Substitutions in an antibody Fv directed at a bacterial DNA polymerase

The target is a bacterial DNA polymerase, or one domain of it: MKPSEALALKRDQLAAIVARYPTTNLRVYGSVVHGKDQDNEELDLLVDALPGATLFHLGGLYNDLEELLGVPVCLLTPPEVPIKYRSQVLAEARPV

The starting Fv, numbered sequentially along each chain, is: VH: QVQLVQSGAEVKKPGASVKVSCKASGYTFTYYLIHWVRQAPGQGLEWMGRINSGTGLIKYAPRLQDRVTMTRDTSTSTVYMELSSLRSEDTAVYYCARSYQHYIDYWGQGTTVTVSS VL: DVVMTQSPLSLPVTLGQPASISCKSSQSPPYPFRLLPLNWFQQRPGQSPRRLIYEVSNRDSGVPDRFSGSGSGTDFTLKISRVEAEDVGVYYCMQIFRILYTFGQGTRLEIK

Every structure and outcome described here is a prediction, with no experimental measurement behind it.

The first mutant, heavy-chain Tyr100Asn, ranks far worse than the starting design. Tyr100, in CDR-H3, only grazes target Leu58 and Gly59, yet with asparagine no reliable complex is modelled. A small polar side chain is probably a poor match for this nonpolar stretch of helix. The starting design remains the template, the best design so far, from which each mutant is made and against which it is judged.

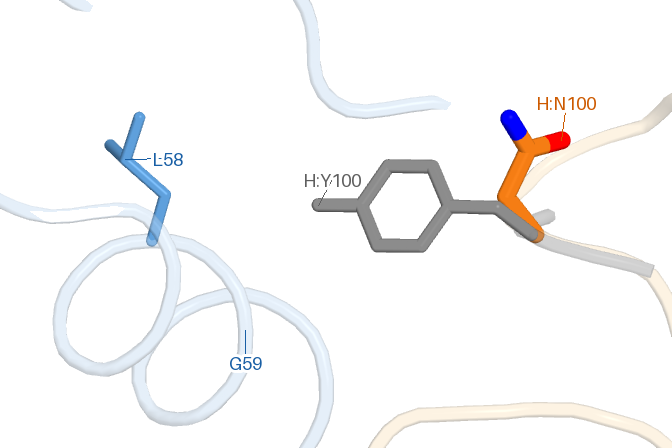
Heavy-chain Tyr100Asn, overlaid on the template's pose near target Leu58 and Gly59, with the old side chain gray, the new one orange and target residues blue. These views use one predicted model apiece and draw its polar contacts as dashes; the text goes by what most predictions agree on, which may be fewer bonds.

Heavy-chain Arg50Asn ranks about level with the template and is not retained. This CDR-H2 arginine lies at the fringe of target Glu66 and Pro72, and asparagine makes no lasting contact. Heavy-chain Lys59 reaches target Pro72 while light-chain Ile99 leaves target Glu42. The arginine's charge appears dispensable.

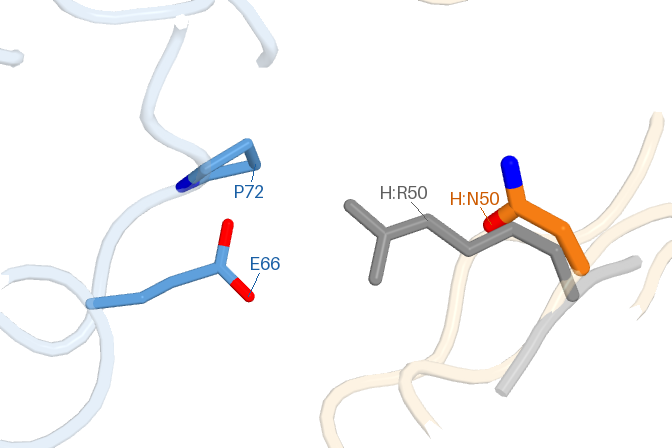
Heavy-chain Arg50Asn beside target Glu66 and Pro72.

The calculation is essentially indifferent to light-chain Leu36Val, so leucine stays. In CDR-L1, Leu36 rests against target Pro82 and Tyr85, which the shorter valine fails to engage. New contacts may compensate, including a hydrogen bond from light-chain Tyr31 to target His34.

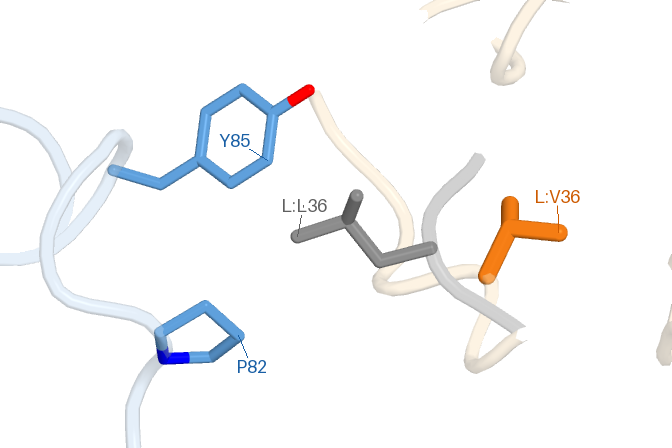
Light-chain Leu36Val beside target Pro82 and Tyr85.

Light-chain Ile99Val performs much like the template and is set aside. Both side chains at this CDR-L3 position lie against target Glu42 and Pro72, so isoleucine's extra carbon seems to add little.

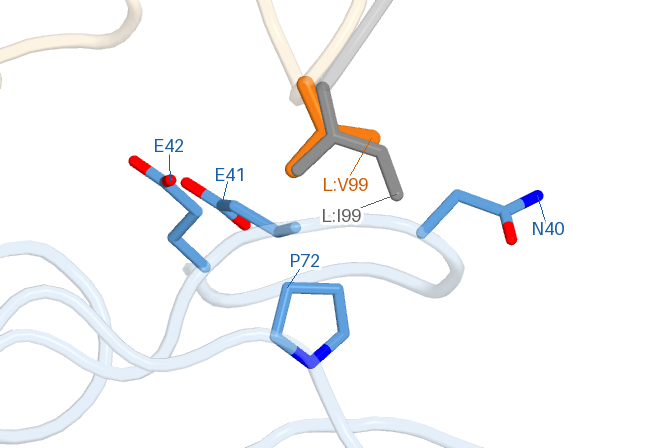
Light-chain Ile99Val with target Asn40, Glu41, Glu42 and Pro72.

Heavy-chain Tyr100Trp is strongly favored by the calculation and becomes the template. Where tyrosine skimmed the helix, tryptophan settles against target Leu55 and Gly59. Glycine has no side chain and leaves a flat patch on a helix, which the broad indole ring plausibly covers better. The Fv also shifts, moving light-chain Tyr31 from target Gly30 and Ser31 to target Tyr85, Gln88 and Val89, so the gain may not be wholly local.

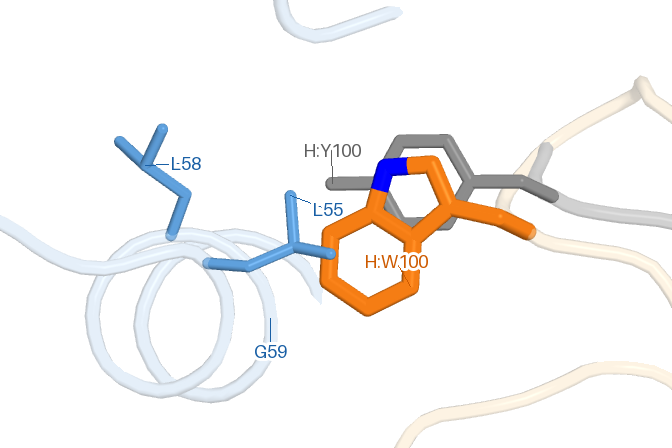
Heavy-chain Tyr100Trp with target Leu55, Leu58 and Gly59.

Heavy-chain Tyr31Ile outperforms this template in silico and is carried forward. The CDR-H1 tyrosine covered target Phe56, Gly59 and Gly60, whereas isoleucine meets target Leu55 and Gly59. A compact aliphatic group may fit more easily on a patch shared with heavy-chain Trp100. The pose shifts again: heavy-chain Thr28 meets target Phe56 and light-chain Arg34 forms a salt bridge with target Glu42, although heavy-chain Asn52 loses its hydrogen bond to target Glu66.

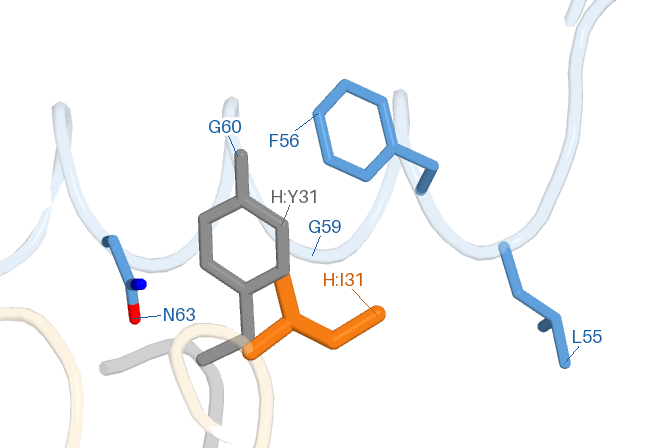
Heavy-chain Tyr31Ile with target Leu55, Phe56, Gly59 and Gly60.

The double mutant heavy-chain Arg50Ser/Trp100Tyr ranks worse and is dropped. Serine gives up the arginine's marginal contacts. Tyrosine still reaches target Leu55 and Gly59, even hydrogen bonding to the latter's backbone, but lacks the contact that tryptophan makes with target Leu58 in this template. The earlier single mutants suggest that losing tryptophan is the cause, though serine is not tested alone.

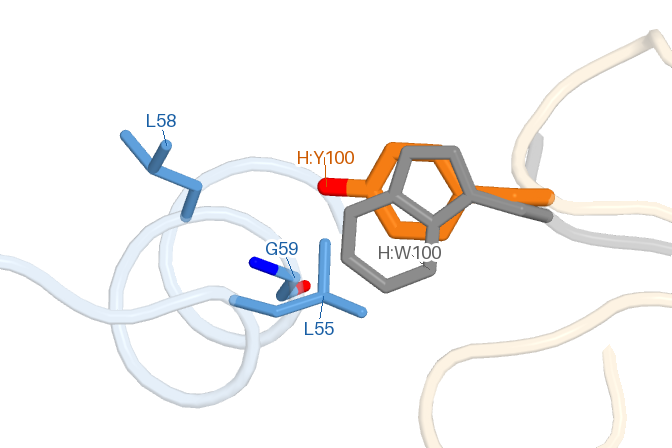
Heavy-chain Trp100Tyr with target Leu55, Leu58 and Gly59.

Light-chain Ile99Val, made on the current template, again leaves the ranking about where it was. Valine holds on to target Pro72 and loses target Glu42 at no evident cost. Isoleucine remains.

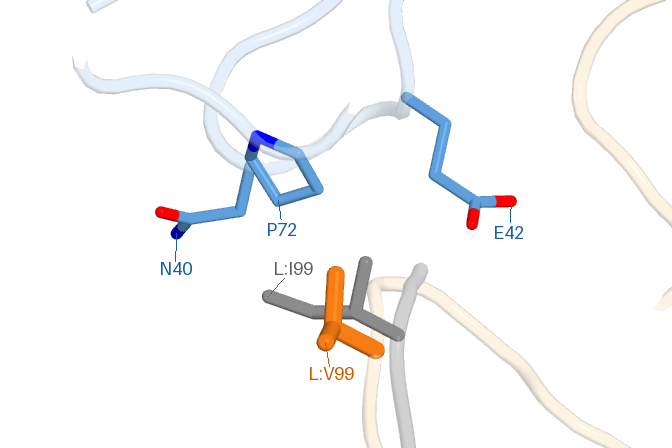
Light-chain Ile99Val with target Asn40, Glu42 and Pro72.

Heavy-chain Tyr32Gly is heavily disfavored and is discarded. This CDR-H1 tyrosine merely brushes target Leu55, so losing that contact hardly explains the penalty. Heavy-chain Trp100 also parts from target Leu58, suggesting that the ring supports neighboring side chains, or that glycine makes the loop too flexible.

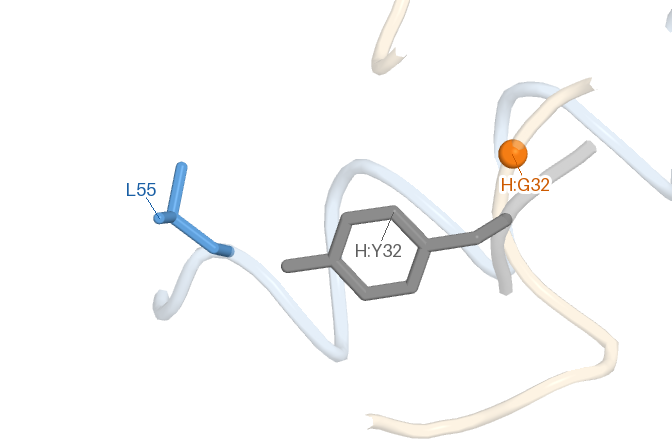
Heavy-chain Tyr32Gly beside target Leu55.

Heavy-chain Thr28Val/Trp100Ile underperforms by a wide margin, and the template stands. In CDR-H1, valine contacts target Phe56 as the similarly shaped threonine did. Isoleucine keeps target Leu55 and Gly59 but misses Leu58, and the Fv shifts. Loss of the large ring is the likelier cause, but the substitutions are not tested separately.

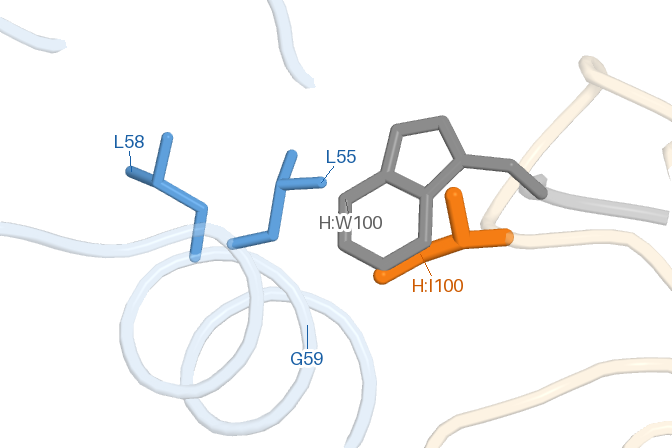
Heavy-chain Trp100Ile with target Leu55, Leu58 and Gly59.

The mutant heavy-chain Leu33Ile/light-chain Arg34Ser ranks far worse and is not kept. Isoleucine loses a glancing CDR-H1 contact with target Tyr62, serine removes the CDR-L1 salt bridge to target Glu42, and the Fv adopts a different pose. The charge pair may help orient the antibody, although a β-branched residue could also disturb the heavy-chain loop.

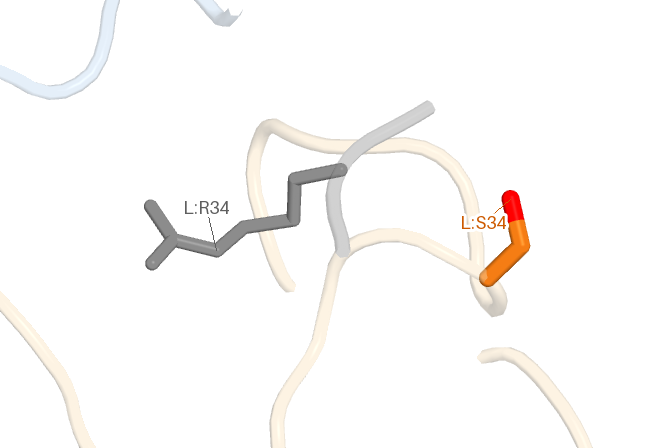
Light-chain Arg34Ser, with the template overlaid on the new pose and no target residue near enough to draw.

The calculation strongly disfavors heavy-chain Asn52His/light-chain Ile99Val, leaving the template unchanged. Asn52, in CDR-H2, hydrogen bonds to target Asn63, while the mutant yields no dependable pose. Because the valine substitution alone is neutral on this template, histidine is the probable cause. Its bulkier ring may be unable to reproduce the amide's bonding geometry.

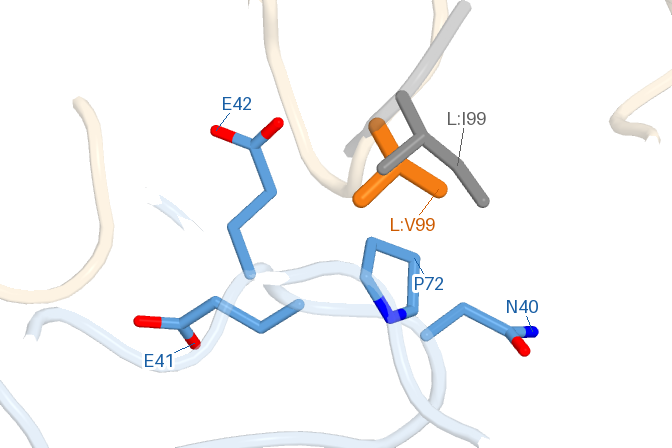
Light-chain Ile99Val with target Asn40, Glu41, Glu42 and Pro72.

Heavy-chain Thr55His/light-chain Ile99Tyr roughly ties with the template and is not adopted. In CDR-H2, histidine preserves threonine's contact with target Asn63, reaches target Glu67 and hydrogen bonds to target Glu66. Tyrosine trades target Glu42 and Pro72 for Asn40, and heavy-chain Trp100 loses target Leu58. Either both positions are tolerant or their effects cancel.

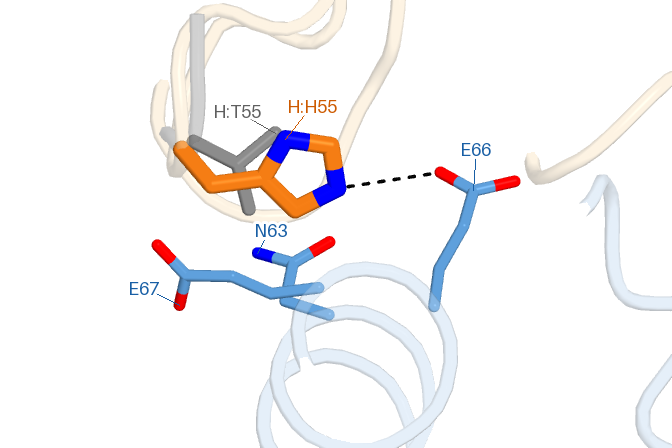
Heavy-chain Thr55His with target Asn63, Glu66 and Glu67.

Light-chain Leu35Asp/Pro37Leu ranks better, and both CDR-L1 substitutions enter the template. Leu35 lay against target Pro82, whereas aspartate only grazes target Tyr85, and neither residue at position 37 steadily touches the target. Heavy-chain Trp100 again loses target Leu58, so that contact seems inessential. The contacts do not explain the gain. A change in loop conformation is possible, and neither substitution can be credited alone.

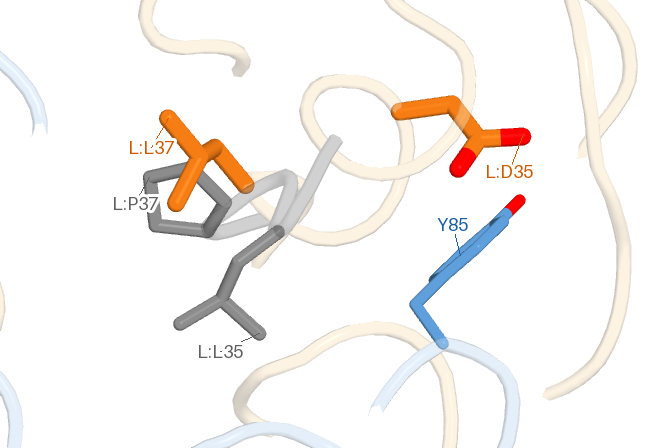
Light-chain Leu35Asp/Pro37Leu near target Tyr85, with the earlier Fv overlaid on the new pose.

Heavy-chain Leu33Asp/Asn52Gly greatly underperforms in silico and is rejected. Aspartate, like leucine, sits at the edge of target Tyr62, while glycine forfeits the hydrogen bond to target Asn63. New light-chain contacts do not make up the deficit. The missing bond, a looser loop or a charge in a formerly nonpolar site could each contribute.

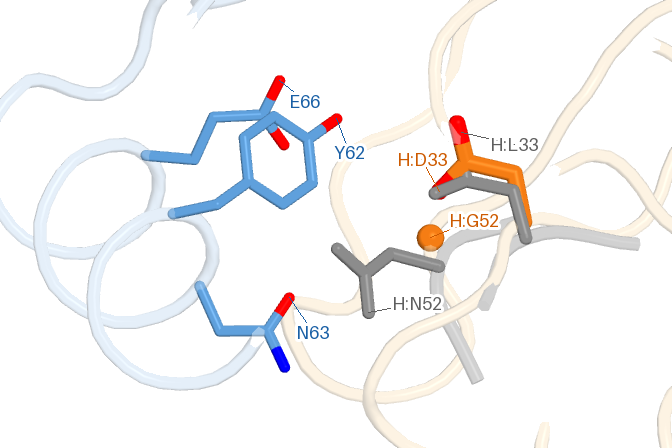
Heavy-chain Leu33Asp/Asn52Gly with target Tyr62, Asn63 and Glu66.

Light-chain Leu36Ile is neither favored nor disfavored, and leucine is retained. Both isomers nestle against target Pro82 and Tyr85, so the exact aliphatic shape appears unimportant.

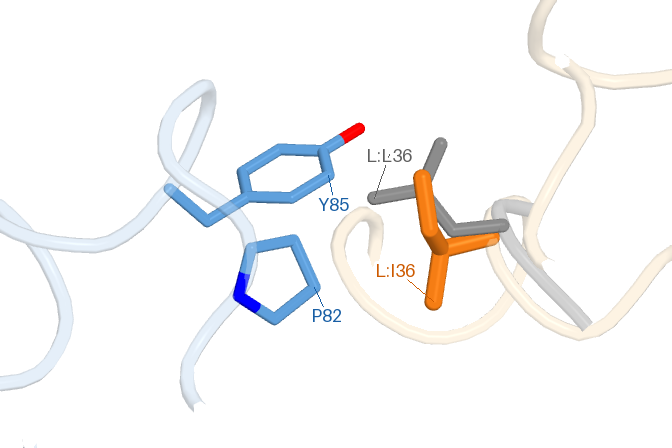
Light-chain Leu36Ile beside target Pro82 and Tyr85.

The best design of the series carries heavy-chain Tyr31Ile/Tyr100Trp and light-chain Leu35Asp/Pro37Leu. It ranks far better than the start, and its interface is predicted with confidence.

Its sequence is: VH: QVQLVQSGAEVKKPGASVKVSCKASGYTFTIYLIHWVRQAPGQGLEWMGRINSGTGLIKYAPRLQDRVTMTRDTSTSTVYMELSSLRSEDTAVYYCARSWQHYIDYWGQGTTVTVSS VL: DVVMTQSPLSLPVTLGQPASISCKSSQSPPYPFRDLLLNWFQQRPGQSPRRLIYEVSNRDSGVPDRFSGSGSGTDFTLKISRVEAEDVGVYYCMQIFRILYTFGQGTRLEIK

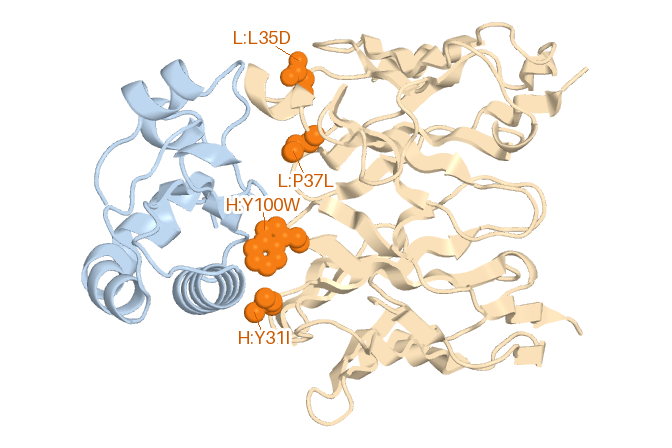
The final complex, with the target pale blue, the Fv pale orange and side chains that differ from the start as orange spheres.

Against this target, the predictions favor nonpolar cover for the helix bearing target Leu55 and Gly59. At heavy-chain position 100, tryptophan ranks above tyrosine, which ranks above asparagine, and at heavy-chain position 31 isoleucine is the preferred partner for that tryptophan. Farther along the helix, they favor the small amide of heavy-chain Asn52 hydrogen bonding to target Asn63. Heavy-chain Gln101 and His102 engage the target strand at Leu75 and Cys74, though neither is varied here.

In the light chain, the favored design sets positively charged Arg34 against target Glu42 and Asp44, lays aromatic Tyr31 and Phe33 around target Tyr29 to Ser31, and includes Asp35 and Leu37 together. Light-chain positions 36 and 99 tolerate conservative changes, and heavy-chain position 50 need not be charged. The predictions argue against shrinking heavy-chain Trp100, replacing heavy-chain Asn52, or reducing heavy-chain Tyr32 to glycine, however slight its direct contact. On the less certain evidence of double mutants, they also favor leaving heavy-chain Leu33 and light-chain Arg34 in place.